The target is the UPF0235 protein GQ469_05510 from Methanosarcinales; the sequence used may be only one domain of it.

Target sequence: MSIKDAVRDGGDGVLIDIEVTPGTKTVKVPSGYNPWRKRIEVRLSREAQKGKANQQLIRELSGMLGIKENDVTLISGHTAHKKTVRIRGMNLEQVLNLMESMVDKL

The binder is a 123-residue nanobody (VHH), numbered sequentially along its chain rather than by an antibody scheme.

Starting sequence: QVQLVESGGGLVQAGGSLRLSCAASGSIFNIITMGWYRQAPGKERELVAAILSSGKLLYADSVKGRFTISRDNAKNTVYLQMNSLKPEDTAVYYCNFVTRRYTGGVTTYENYWGKGTPVTVSS

The two are predicted to dock like this:
Amino acid sequence: MSIKDAVRDGGDGVLIDIEVTPGTKTVKVPSGYNPWRKRIEVRLSREAQKGKANQQLIRELSGMLGIKENDVTLISGHTAHKKTVRIRGMNLEQVLNLMESMVDKL
Amino acid sequence: QVQLVESGGGLVQAGGSLRLSCAASGSIFNIITMGWYRQAPGKERELVAAILSSGKLLYADSVKGRFTISRDNAKNTVYLQMNSLKPEDTAVYYCNFVTRRYTGGVTTYENYWGKGTPVTVSS
């Protein structure tokens, strides 16, 4: 089982498929990987409405990867639990290694 | 207040070597990533090398085999040995430390950036 099914080259950056659980009492980024849905799981304390969970997701991912927030873009799923983000400034192999390392700490 | 201080940059001819250092001015705990970025004029800042919390080292393809990232855990210091330098390596080099902790069940990340050390590689 590999998270590479959730991470792909999108031409203008590396794309990551994510499933968000919003409105939890704790924040955990990443919280796991779902191999059936092929998505990186995250738990966010903000609710999904009005873009609050989306803003939290971008901030958590950019801090975790050591990149600027402007290099993390939500490109689909703005109102859904299933989201896709784009990472700029990294190649696919680098992002895969980072995400695999973070998931292994669960 | 902790500050990162880079040193070791300068002017060097192509084929030469430089060793960059980045040291924190105080104690930093919970560091999960130590990395080097560079930014040339008119270009985006790019990740050159990183040390991940798993112990894995990453290098940009353009520097692989020529640059080596290392650290001294006792001093919260990270190094970048740059060999076989090329004019395209000319940039301002920045170090970055990332910390991660959970306070009250909330993930907290801190990014520490140095102010940069210029590297110029002449042909």

The target site spans a strand and its flanks (T26 to P30), a helix and the following loop (E60 to D71), and the C-terminal loop and helix (R88 to L106). All structures and outcomes here are computed, and none comes from an assay. Each variant mutates the incumbent, the best nanobody so far, and is compared with it. The first incumbent is the starting design, which the model cannot place reliably on the target.

T107L, in CDR3, makes the nanobody far more likely to bind, by the model, and is carried forward. A defined complex emerges, in which L107 forms a backbone-to-backbone hydrogen bond with target V27 and rests against target K28. Leucine's longer, nonpolar side chain may cover the aliphatic stem of that lysine and steady CDR3 beside the strand.

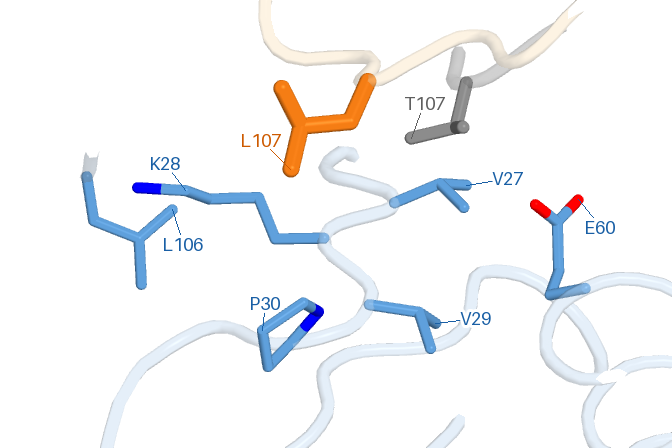
T107L near target V27, K28 and V29, with the old side chain in gray, the new in orange and target residues in blue. Each close-up shows one of several predicted models, with close polar atoms joined by dashes; the text counts only contacts that most of the models share.

With N111V, also in CDR3, predicted binding becomes far less likely, and the incumbent stays. N111 hydrogen-bonds to the backbone of target G63, at the end of a helix. Valine's side chain cannot make that bond, which may be why the variant has no reliable placement.

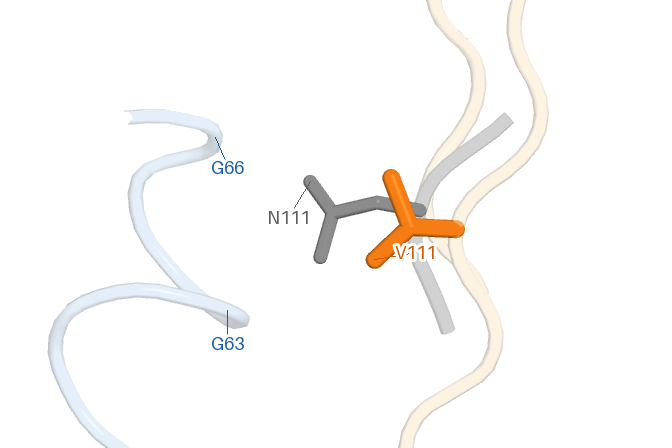
N111V beside target G63 and G66.

T33S in CDR1, with Y109W and N111F in CDR3, is much less likely to bind, by the model, and is dropped. In the incumbent, T33 only grazes target L98 and M102, while Y109 hydrogen-bonds to the target V29 backbone and lies against M64 and M102. Larger rings at 109 and 111 may disturb both the fit and the polar contacts, but the loss of a defined complex cannot be assigned to any one mutation.

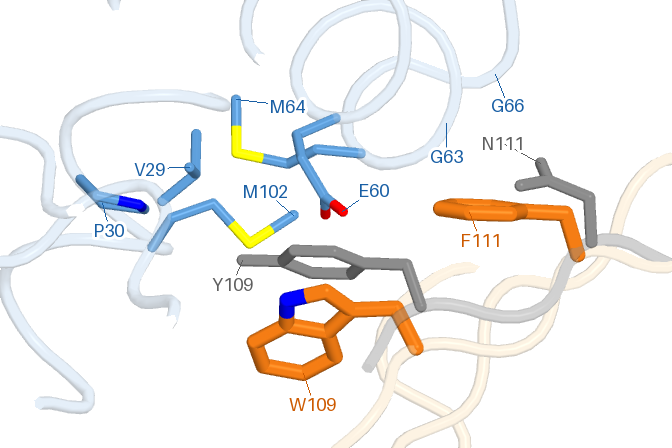
Y109W and N111F laid onto the earlier design's pose, near target V29, G63, M64 and M102.

Y109H alone yields a variant the model finds far less likely to bind, so tyrosine stays. No dependable pose remains. Histidine is shorter and more polar, and in this background it probably cannot replace tyrosine's reach to target V29 or its cover of the methionines.

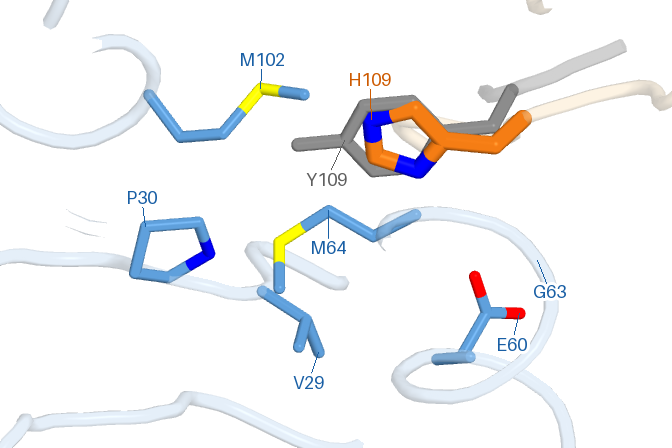
Y109H among target V29, M64 and M102.

N111Q sharply lowers the predicted likelihood of binding and is discarded. Glutamine keeps the amide that asparagine offers to the target G63 backbone, but holds it one carbon farther out. The pose becomes uncertain, suggesting that length matters here as well as polarity.

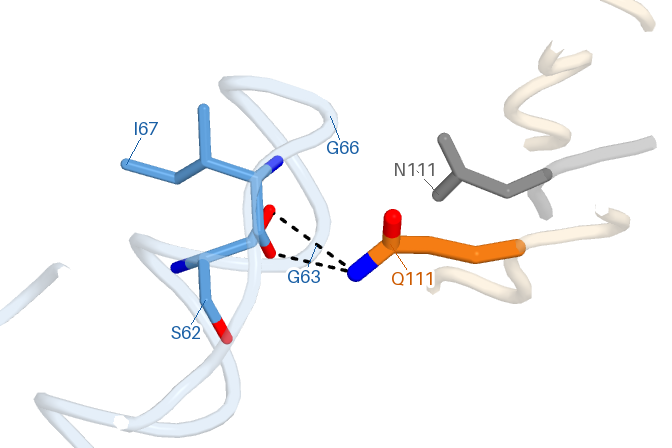
N111Q near target S62, G63, G66 and I67.

R100P, in CDR3, is far less likely to bind, by the model, and is not kept. R100 hydrogen-bonds to the backbone of target M102 and K105, where a positive charge should suit the end of the helix. Proline cannot donate these bonds and also constrains the loop; either could explain why the model no longer settles on a complex.

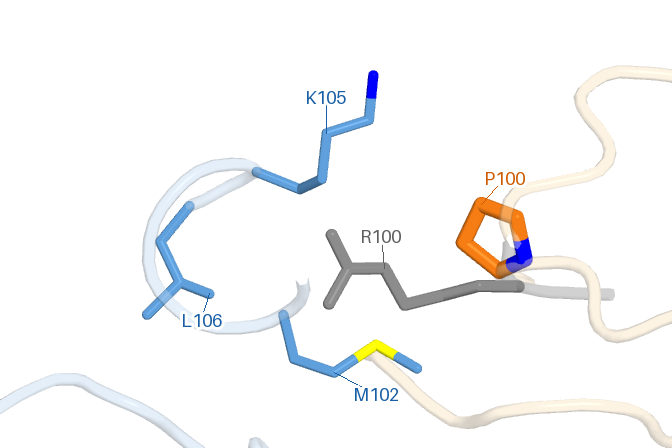
R100P beside target M102, K105 and L106.

L52I in CDR2, with V106S and Y109H in CDR3, is more likely to bind, by the model, and becomes the incumbent. I52 meets target N97 and L98 as leucine did. S106 keeps valine's contact with target V27 and adds a hydrogen bond to its backbone. H109 retains target M64 but gives up the V29 bond and the M102 contact.

Elsewhere, L107 gains a backbone pairing with target V29, T108 reaches target V27 and N111 reaches target G66. Framework Y37 loses its contacts with target L65 and G66, and L47 its hydrogen bond to target Q94. Since Y109H alone was strongly unfavorable, its effect depends on its companions. Closer pairing along the strand may compensate for the missing tyrosine, though neither companion is tested separately.

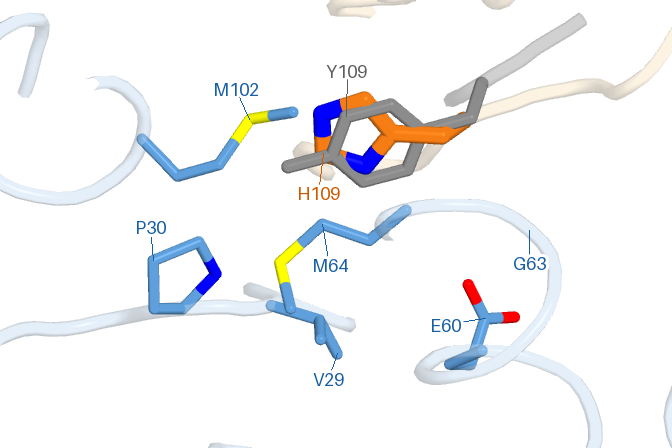
Y109H with target V29, P30, M64 and M102.

Under S106Y, the modelled chance of binding falls steeply, and serine is retained. The small hydroxyl side chain sits against target V27, with a hydrogen bond to its backbone. The variant cannot be positioned with confidence, perhaps because a tyrosine ring is too bulky this near the strand.

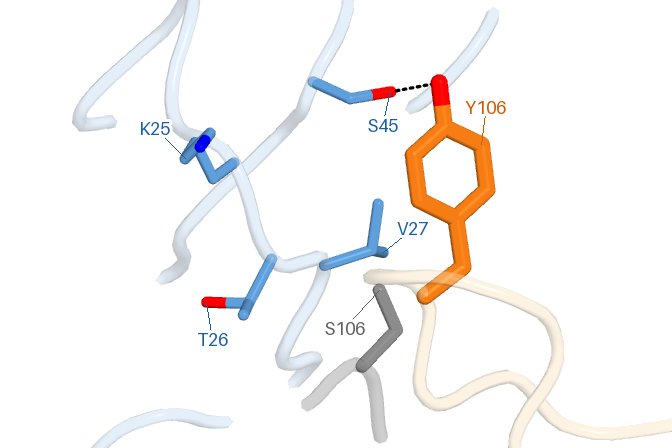
S106Y near target K25, T26 and V27.

N96T, at the base of CDR3, makes binding more likely, by the model, and is carried forward. Asparagine lies against target G66, whereas threonine only brushes it. Framework Y37 regains contact with that glycine, and R45 now meets target K68 and forms a salt bridge with target D71. The shorter side chain may let the framework settle closer to this loop.

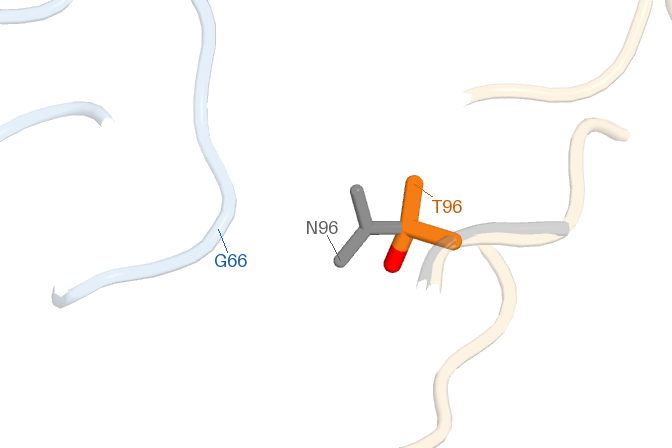
N96T opposite target G66.

N111Q, in this new background, is again far less likely to bind, by the model, and is rejected. N111 now lies against target G63 and G66 and hydrogen-bonds to the I67 backbone. Glutamine keeps all of this and adds a bond to the target S62 backbone, while L47 loses a bond to target Q94 that the incumbent had recovered. These contacts do not explain so large a decline.

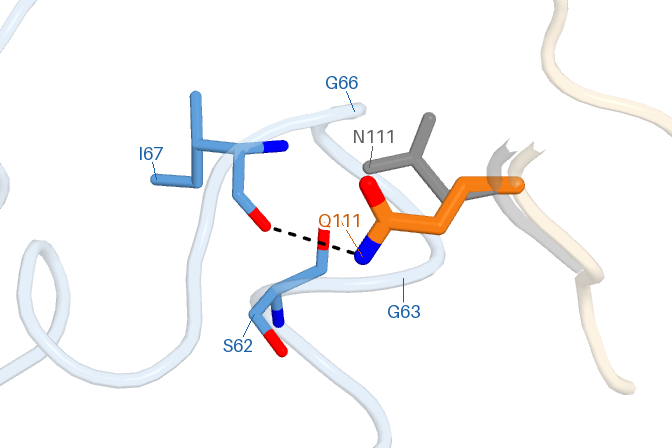
N111Q alongside target S62, G63, G66 and I67.

S53Q and Y59E in CDR2, with T108K in CDR3, leave the predicted likelihood of binding about the same, and the incumbent stands. Q53 rests on target K105, which serine only skims along with target S101. E59 keeps the bond to target Q94, which runs through the backbone and needs no tyrosine ring. K108 loses threonine's contact with target V27, and the contacts of Y37 with target G66 and L107 with target V29 also go. Gains and losses may offset one another.

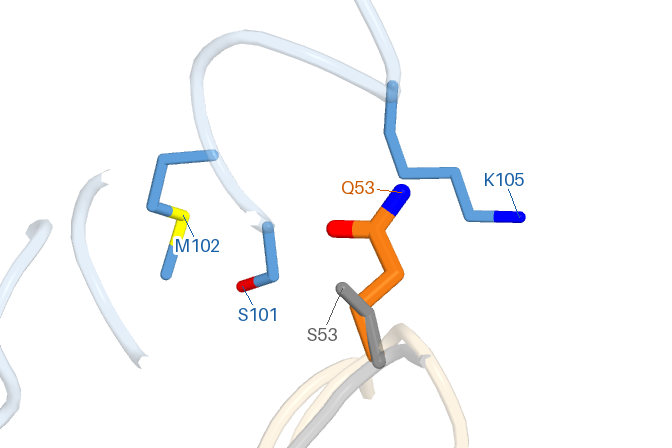
S53Q near target S101, M102 and K105.

V98F, R100K and Y102F, all in CDR3, give a variant far less likely to bind, by the model, and are set aside. V98 sits against target M64, R100 bonds to the target M102 backbone, and Y102 lightly touches target K105. Phenylalanine may crowd the methionine, or lysine may miss arginine's bonding geometry; with no trustworthy pose, these possibilities remain unresolved.

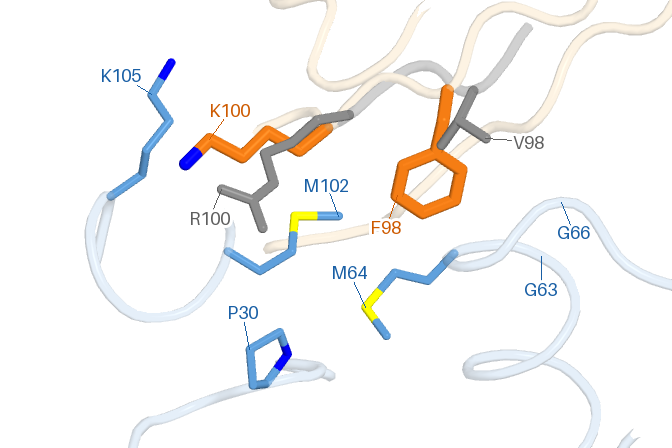
V98F and R100K near target M64, M102 and K105.

L58I in CDR2, with T108P and N111H in CDR3, makes predicted binding much less likely and is not adopted. The placement becomes unreliable. L58 lies against target Q94 and N97, and T108 against target V27. Proline could distort the segment beside the strand, and histidine may fit the target G63 to I67 turn poorly, but neither is tested alone.

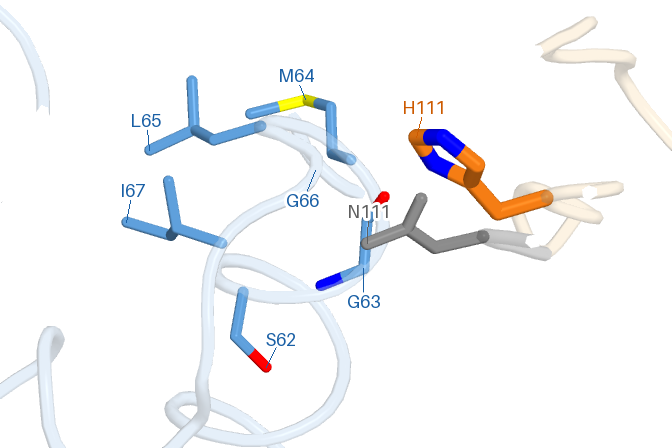
N111H beside target G63, G66 and I67.

The reversion L107T is less likely to bind, by the model, so leucine stays. Threonine keeps the backbone pairing with target V27 but loses that with V29 and the contact with K28, and R100 loses its bond to target M102. This supports the inference that leucine's side chain helps hold the CDR3 backbone in place.

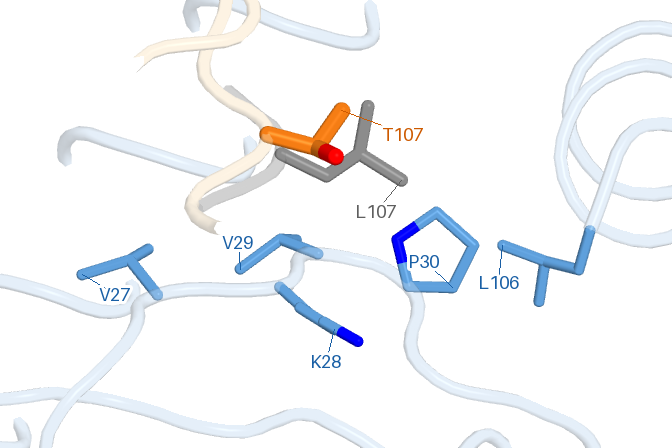
L107T along target V27, K28 and V29.

For Y102G, G105L and S106R, all in CDR3, the model finds binding far less likely, and none is kept. No well-defined complex survives. Y102 and G105 have only glancing contacts, with target K105 and T26 to K28 respectively, but moving a glycine can reshape a loop. Arginine at 106 may also be too large beside target V27, as tyrosine seems to be.

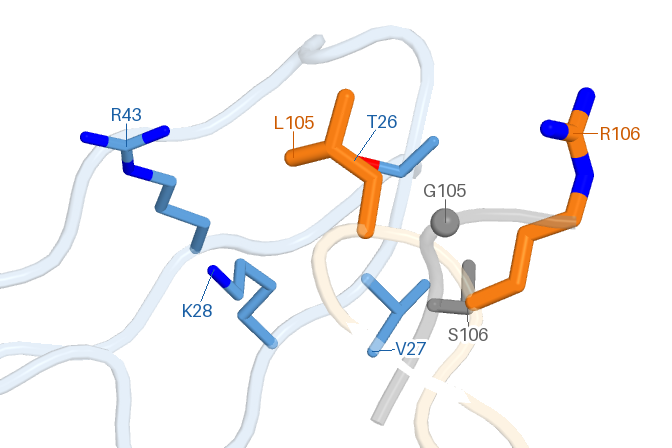
G105L and S106R laid onto the earlier design's pose, near target T26, V27, K28 and R43.

S106V, T108E and H109Y together are far less likely to bind, by the model, and the incumbent is unchanged. They replace the residues touching target V27 and M64, and the pose becomes uncertain. V106 and Y109 coexisted in an earlier incumbent, so suspicion falls on glutamate's charge beside the nonpolar valine, or on a poor match with I52 and T96. This variant cannot distinguish the two.

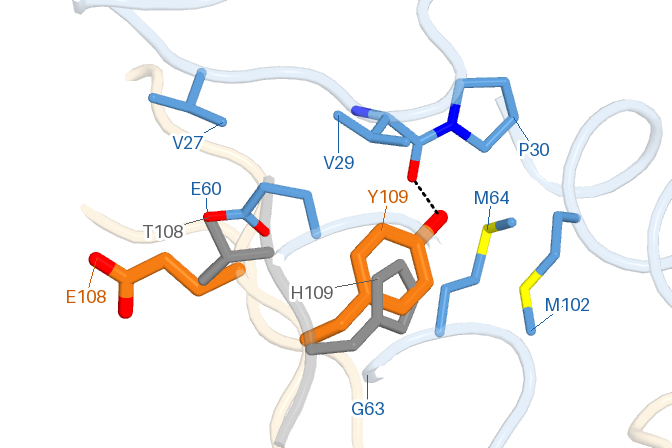
H109Y and T108E near target V27, V29, E60 and M64.

L58T in CDR2, with T96S and L107W in CDR3, greatly reduces the modelled likelihood of binding and is dropped. The model finds no secure placement. Threonine offers less surface to target Q94 and N97, serine trims a residue already at the limit of contact with target G66, and tryptophan may be too large beside target K28. Their separate effects are unknown.

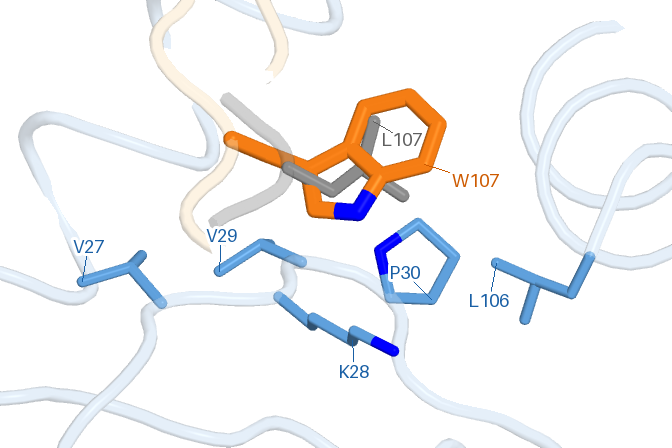
L107W against target V27, K28, V29 and P30.

The best design overall carries L52I, N96T, V106S, L107 in place of T107, and Y109H. By the model it is far more likely to bind than the starting nanobody, and its predicted interface is confident.

Final sequence: QVQLVESGGGLVQAGGSLRLSCAASGSIFNIITMGWYRQAPGKERELVAAIISSGKLLYADSVKGRFTISRDNAKNTVYLQMNSLKPEDTAVYYCTFVTRRYTGGSLTHENYWGKGTPVTVSS

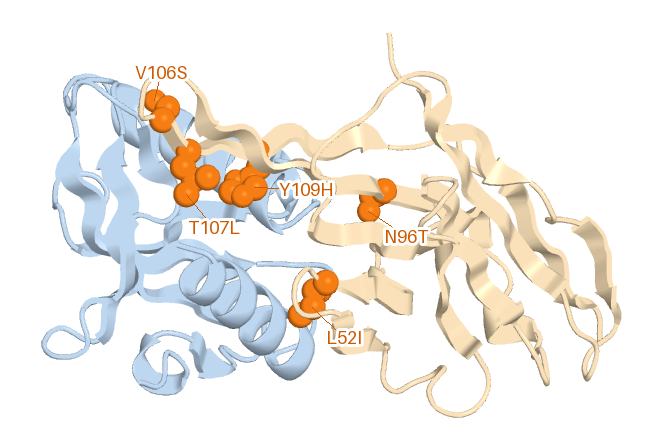
The final complex, with the target in pale blue, the nanobody in pale orange and side chains that differ from the start as orange spheres.

The predictions favor a CDR3 that pairs backbone to backbone with target V27 and V29, supported by leucine at 107 against K28 and a small residue, preferably serine, at 106. They favor asparagine at 111 for the target G63 to I67 turn, compact threonine at 96 opposite G66, and arginine at 100 for the backbone near the end of the C-terminal helix. Target M64 is covered by V98 and a ring at 109, where histidine is favored only in company with I52 and S106.

The rest of the modelled interface is less directly tested. Nonpolar I32, I52 and L58 lie along the target's C-terminal helix, where K56 hydrogen-bonds to N97. Framework Y37 and W113 cover the target G66 to K68 loop, and L47 meets target G89, M90 and Q94. Nanobody E44, R45 and K64 form salt bridges with target R88, D71 and E93 respectively, although nanobody D61 leaves a like charge near E93.

The predictions argue against replacing N111, even with glutamine, and against proline at 100, bulk at 106 and threonine at 107. Large aromatics at 98 or 107, and proline or glutamate at 108, also warrant caution, though they appear only alongside other mutations.